# Nanobody edits against a HEAT repeat-containing protein

The target was a HEAT repeat-containing protein from Micromonospora.

Target sequence: MQDPDPGLLATITAASSPRWSDRAKAGHDLARRAERDDIAELLLRLLLDEHDTAVTDATSHALLQRDDTHGVRLIAQAVAGANDEQLDHLYAALGQHLLPDGPTDRFITLCSQLIQDPNPTVRNGTQRLLTWIKPWAPSA

Starting nanobody (VHH), numbered sequentially along the chain: QLQLVESGGGLVQAGGSLRLSCTASGSPQLWGWFRQGPGKEREFVAVIIIASGRTYYVDSVKGRFTISRDNAKNTLYLQMNSLKSEDTAVYYCAAHSRKNFDSLYWGKGTRVTVSS

Modelled complex:
């Protein structure tokens, strides 16, 4: 097994940069590795970025683009742990991607796979996401 | 906390038009319309995302209904054109508030009847 990708180390370092543009790019680039616990922790911090909404936007968009439960799981954790301002930023970013012409049925299916997650924080955030999005999803 | 009051329902002939209004007593973030026809479940009609201004419609009303908003009056509109008998329903205004995104608030509804 080879050592970690050298470009990955630079991206991990950028996730803690004082420059918002570096952190936003890190959120975008790290999303494809959300299965790794150390990367998942960084992505959770980027979703809840304390300094710039662009970081939240880029990170949440990239995690949704994965189209799997790993991305949605982190978003659910962020929703459960967010303060009011972070939550406002998260839902604004999610709404822009999911609602206008987005794959809302797919997102609901992914959330449904998480309602029995062993982590109660994930279950709580998932239920909040479903309560938020289901009323607006069209029926077939 | 968030109060929604609908108006503008009534009786209209098929092919006609009607505009519904919904005035809010707070700050909506997702703001839209649902309807419930006789013997049917409540269904989504249209929504506006306040942060972006983007709108989305159920397929059965695309091209006929337009959702819009007046910021100064804190009022949401549903312009309904080319009305059909299938559009007969009680129309409900609904919204999520800015601070409680997982709380959905409902108006009491306004009746629309489309006659042939």
């Amino acid at each position: 097994m080879q050592d970690p990708d050298p470009g990955l180390l630079a991206t991990i370092t950028a996730a803690s940069s004082p420059r918002w543009s570096d952190r936003a790019k890190a959120g975008h680039d790290l999303a494809r590795r959300a299965e790794r616990d150390d990367i998942a922790e960084l992505l959770l911090r980027l979703l809840l970025d304390e300094h710039d909404t662009a970081v939240t936007d880029a990170t949440s968009h990239a995690l949704l683009q994965r189209d799997d439960t790993h991305g949605v799981r982190l978003i659910a954790q962020a929703v459960a742990g967010a303060n009011d301002e972070q939550l406002d930023h998260l839902y604004a970013a999610l709404g822009q991607h999911l609602l206008p012409d987005g794959p809302t049925d797919r997102f609901i299916t992914l959330c449904s796979q998480l309602i029995q997650d062993p982590n109660p924080t994930v279950r709580n955030g998932t239920q909040r996401l479903l309560t938020w999005i289901k009323p607006w999803a069209p029926s077939a | 906390q968030l109060q929604l009051v609908e108006s503008g329902g009534g009786l209209v002939q098929a092919g006609g038009s009607l505009r519904l209004s919904c005035t809010a007593s707070g700050s909506p973030q997702l703001w839209g319309w649902f309807r419930q026809g006789p013997g049917k479940e409540r269904e989504f009609v249209a929504v506006i995302i306040i942060a972006s201004g983007r709108t989305y419609y159920v397929d059965s009303v695309k091209g006929r209904f337009t959702i819009s908003r007046d910021n100064a009056k804190n009022t949401l509109y549903l312009q309904m054109n080319s009305l059909k008998s299938e559009d007969t329903a009680v129309y409900y205004c609904a919204a999520h508030s800015r601070k409680n995104f997982d709380s959905l608030y409902w108006g009491k509804g306004t009746r629309v009847t489309v006659s042939s």

All structures and outcomes here are computed predictions, untested by experiment.

## Round 1: A94M

The A94M variant was predicted to bind far less strongly than the starting design, which remained the running best. Binder A94 had only grazed target W136, and with methionine there the complex could not be modelled with confidence. The site probably lacked room for a longer side chain.

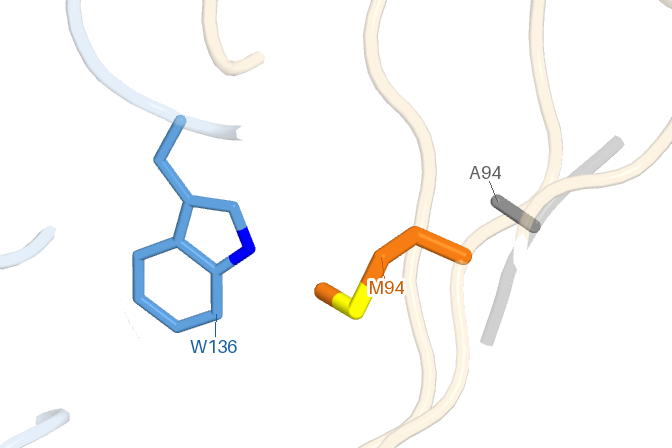
A94M near target W136, with the old side chain in gray, the new one in orange and the target in blue. These views use one predicted model apiece and draw its polar contacts as dashes; the text goes by what most predictions agree on, which may be fewer bonds.

## Round 2: L30D+R98K

With L30D+R98K, predicted binding was greatly diminished, and both edits were dropped. Binder L30 had rested against target W132 and W136, while binder R98 had formed a salt bridge with target D88. The variant had no reliable placement on the target. Burying a charge against tryptophans was a plausible cause, although neither edit was tested alone.

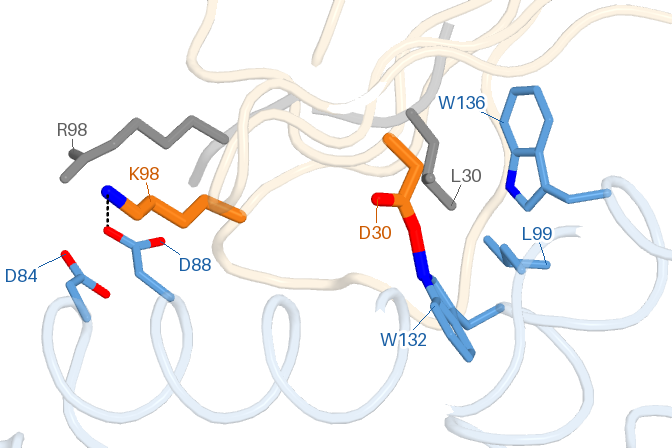
L30D+R98K with target D84, D88, L99, W132 and W136.

## Round 3: L30M+A51L

The L30M+A51L variant was expected to bind more strongly and became the running best. Binder M30 kept the contacts with target W132 and W136 and also reached L99. Binder A51 had only brushed target A92, whereas L51 lay against D88, H89 and A92.

Elsewhere, binder F101 traded target W132 for D88, and binder H96 lost its hydrogen bond to the target's W132 backbone. The wider packing probably outweighed these losses, but the gain could not be assigned to either edit.

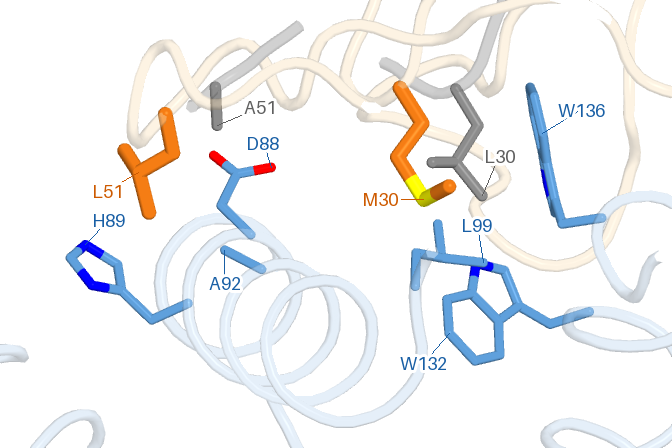
L30M+A51L with target D88, H89, A92, L99, W132 and W136.

## Round 4: R98K+D102L

When it came to R98K+D102L, modelled binding got worse, and the pair was discarded. Binder K98 still touched target D88, and binder L102 still touched target R128, but both salt bridges were gone. Leucine has no charge to offer, and lysine, though positive, did not reproduce the pairing made by arginine. Either loss could have caused the decline.

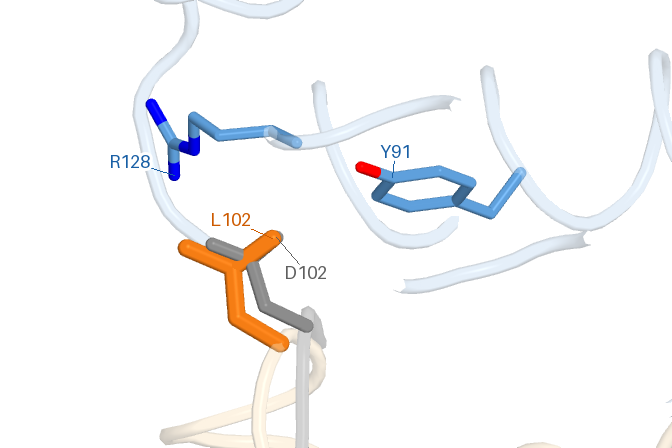
D102L with target Y91 and R128.

## Round 5: S52N

Against the target, S52N was predicted to perform better than the running best, and it was carried forward. Binder S52 had made no lasting contact, while N52 lightly touched target A92 and Q96. The longer amide side chain may have brought a polar partner within reach of that glutamine, though such light contact explained little.

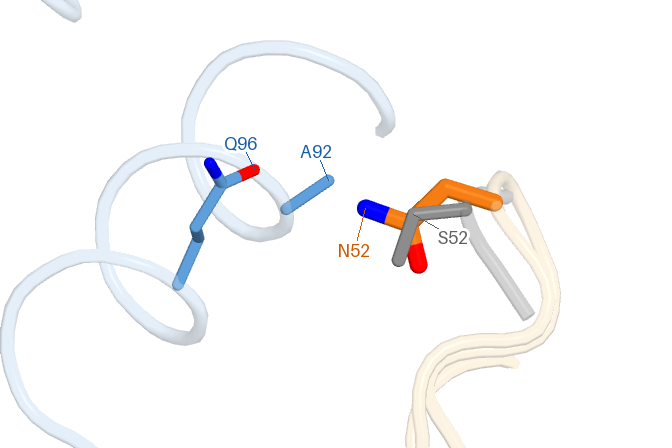
S52N with target A92 and Q96.

## Round 6: L51F+Y56N

The L51F+Y56N variant was computed to bind less strongly than the running best and was not kept. Binder F51 met target D88, H89 and A92, just as leucine had. Binder N56 stayed against target L99 and P100 and added a hydrogen bond to the P100 backbone. That bond may have been too little to offset the missing tyrosine ring, or the rigid phenylalanine may have fitted less well.

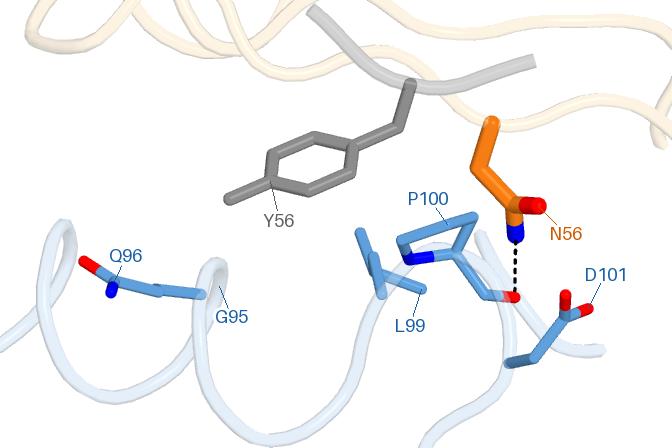
Y56N with target G95, Q96, L99, P100 and D101.

## Round 7: F101L

With F101L, predicted binding was enhanced, and the edit joined the running best. Binder L101 covered target L87, D88 and Y91, as phenylalanine had, and binder N52 gained a hydrogen bond to target Q96. A smaller hydrophobic side chain may have let the nanobody settle more closely along this helix.

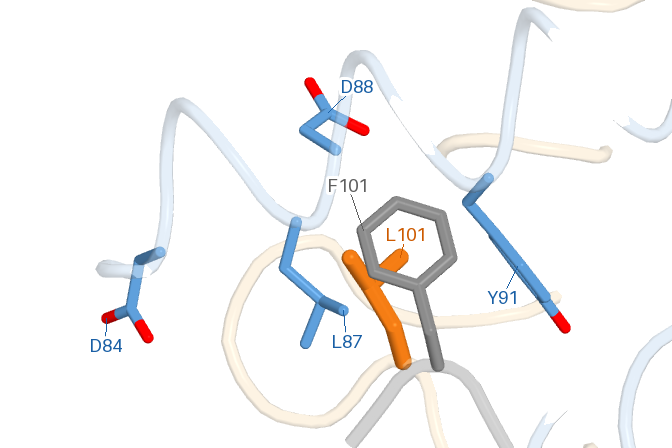
F101L with target D84, L87, D88 and Y91.

## Round 8: S103R

The S103R variant was expected to bind about as strongly as the running best, which stayed unchanged. Neither serine nor arginine at binder position 103 held a contact with the target, which probably explained why the added size and charge mattered so little.

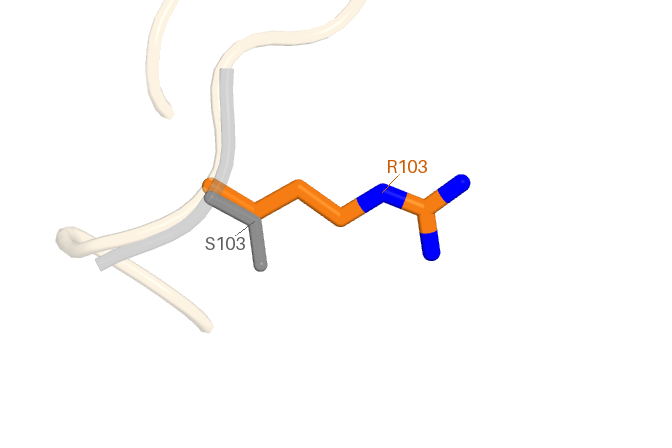
S103R, with no target residue close enough to be drawn.

## Round 9: H96T

For H96T, modelled binding got worse, so histidine stayed. Binder H96 had sat against target W132 and W136 and formed a hydrogen bond with the latter. T96 made no stable contact, and the bond between binder N52 and target Q96 also disappeared. Threonine was probably too short to reach the tryptophans.

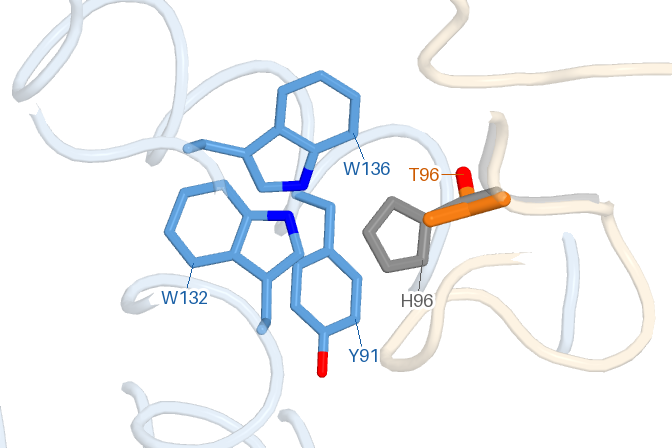
H96T with target Y91, W132 and W136.

## Round 10: Y56R

Against the target, Y56R was predicted to perform far worse than the running best and was dropped. Both side chains lay against target L99 and P100, so the contacts alone did not explain the fall. A flat ring may have suited this nonpolar part of the loop better than a flexible, charged chain.

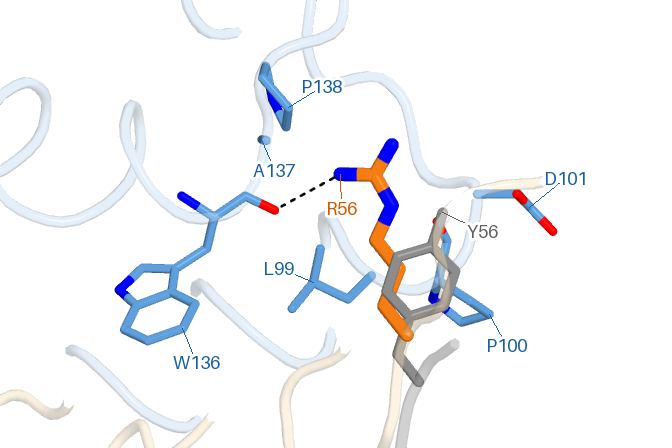
Y56R with target L99, P100, D101, W136, A137 and P138.

## Round 11: R98Y

The R98Y variant was computed to bind far less strongly than the running best, and arginine was retained. Binder Y98 touched target D88 but, being neutral, could not replace the salt bridge. Because this edit came alone, it gave the clearest sign that the charge pair mattered.

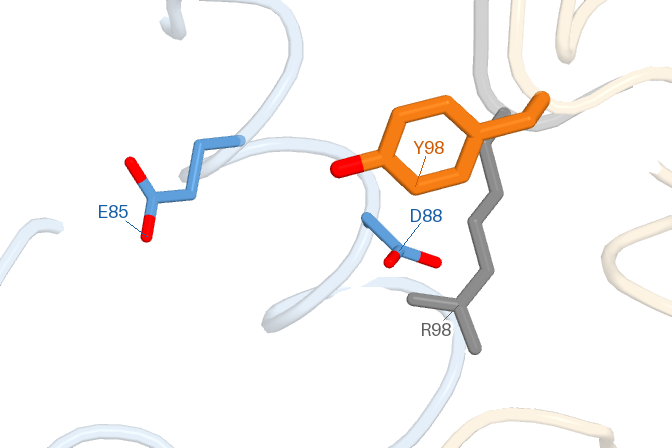
R98Y with target E85 and D88.

## Round 12: V47I

With V47I, predicted binding was sharply diminished, and valine stayed. Binder I47 kept the contact with target W136 and also reached L99, so no lost contact accounted for the result. The extra carbon may have crowded a site that valine already filled.

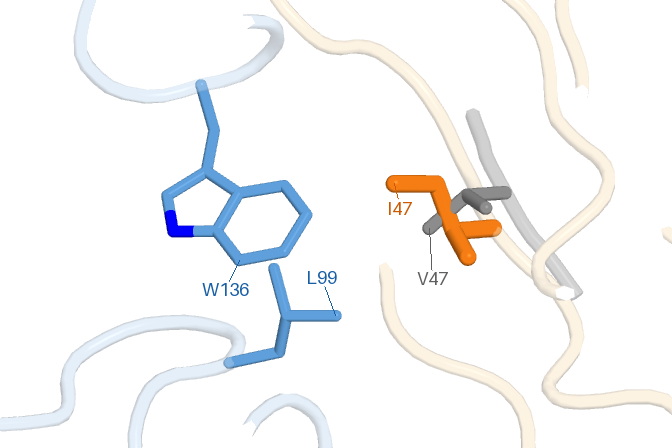
V47I with target L99 and W136.

## Round 13: R54K+R98G

The R54K+R98G variant was expected to bind much less strongly and was set aside. Binder R54 had leaned on target Q96, which K54 only skimmed. Binder G98, having no side chain, lost the salt bridge to target D88. Round 11 suggested that this loss could have been enough, though R54K may have contributed.

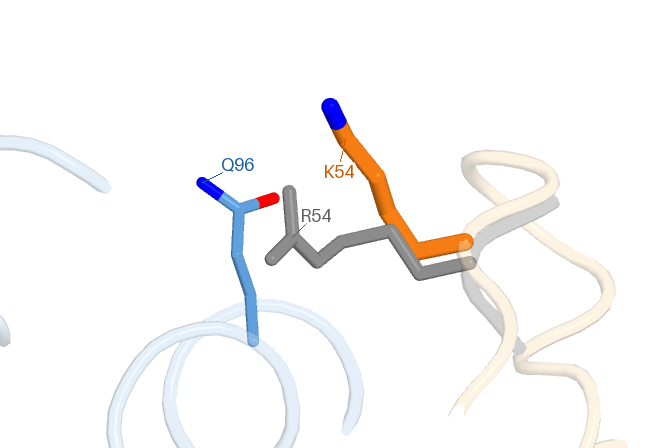
R54K with target Q96.

## Round 14: M30W

When it came to M30W, modelled binding got worse, and methionine was kept. Binder W30 added target Y91 and G95 to the existing contacts with L99, W132 and W136. However, binder I49 came away from target G95, binder L51 left target A92, and binder N52 lost its hydrogen bond to target Q96. The bulky ring probably gained its contacts by pushing the neighbouring binder loop off the helix.

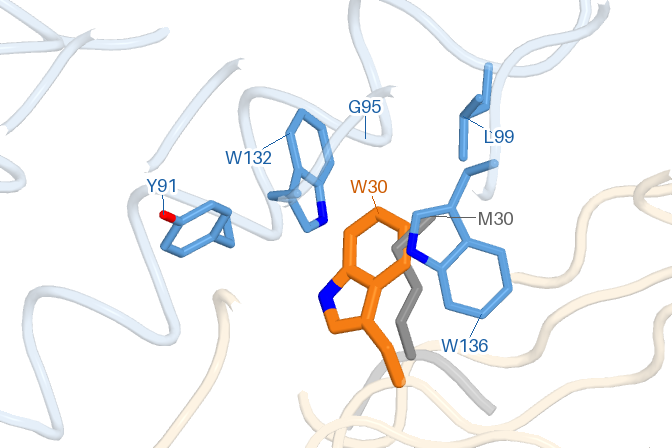
M30W with target Y91, G95, L99, W132 and W136.

## Round 15: V47M+Y56F

Against the target, V47M+Y56F was predicted to perform far worse than the running best and was discarded. Binder M47 reached target L99 as well as W136, as isoleucine had, and binder F56 remained against target L99 and P100. Crowding at binder position 47 would agree with round 12, but a cost from removing the tyrosine hydroxyl could not be excluded.

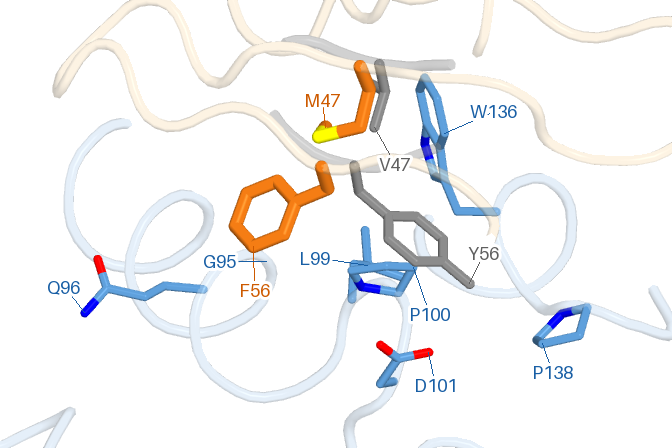
V47M+Y56F with target G95, Q96, L99, P100, D101, W136 and P138.

## Round 16: M30R+H96N

The M30R+H96N variant was computed to bind less strongly than the running best and was not adopted. Binder R30 formed hydrogen bonds to the backbone of target Y91 and W132 and touched Y91 and W136, but gave up packing against L99 and W132. Binder N96 formed hydrogen bonds with target Y91 and W136, and rested on Y91 instead of the tryptophans.

Binder Q29 also gained contact with target Y91 and a hydrogen bond to the D88 backbone, while binder L101 reached target W132. The new contacts apparently did not repay the lost nonpolar packing, although the two edits could not be judged separately.

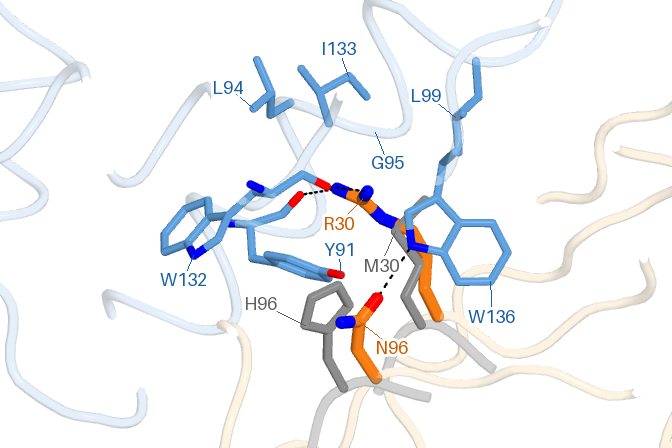
M30R+H96N with target Y91, L94, G95, L99, W132, I133 and W136.

## The best design

The overall best came from round 7 and carried L30M+A51L+S52N+F101L. It was predicted to bind far better than the starting nanobody, with moderate confidence in the modelled interface.

Final sequence: QLQLVESGGGLVQAGGSLRLSCTASGSPQMWGWFRQGPGKEREFVAVIIILNGRTYYVDSVKGRFTISRDNAKNTLYLQMNSLKSEDTAVYYCAAHSRKNLDSLYWGKGTRVTVSS

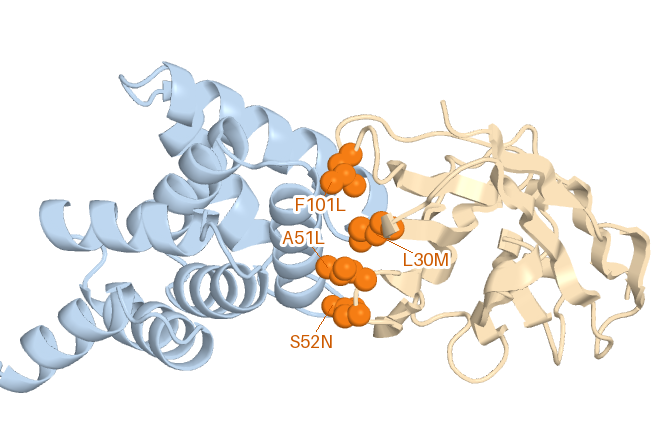
The final complex, with the target in pale blue, the binder in pale orange and the side chains that differ from the start as orange spheres.

## What the target wants from a binder

The predictions favored a snug, largely nonpolar cover for target L99, W132 and W136. On the binder, that meant a flexible methionine at 30, a small valine at 47 and a histidine at 96 that could both pack and form a hydrogen bond. Binder F34, F44 and L104 also surrounded target W136 but were never varied, and binder Y56 covered the target's L99 and P100.

Along the target helix bearing L87 to Q96, the favored binder had leucines at 51 and 101 and an asparagine at 52 bonded to target Q96. The preferred charge pairs were binder R98 with target D88 and, on weaker evidence, binder D102 with target R128.

The predictions argued against enlarging binder A94 or V47, shortening H96, replacing R98, or placing tryptophan at 30 or arginine at 56. Charged residues at 30 also fared poorly, though only in paired edits. Extra contacts alone did not ensure better predicted binding, particularly when they came at the expense of existing packing.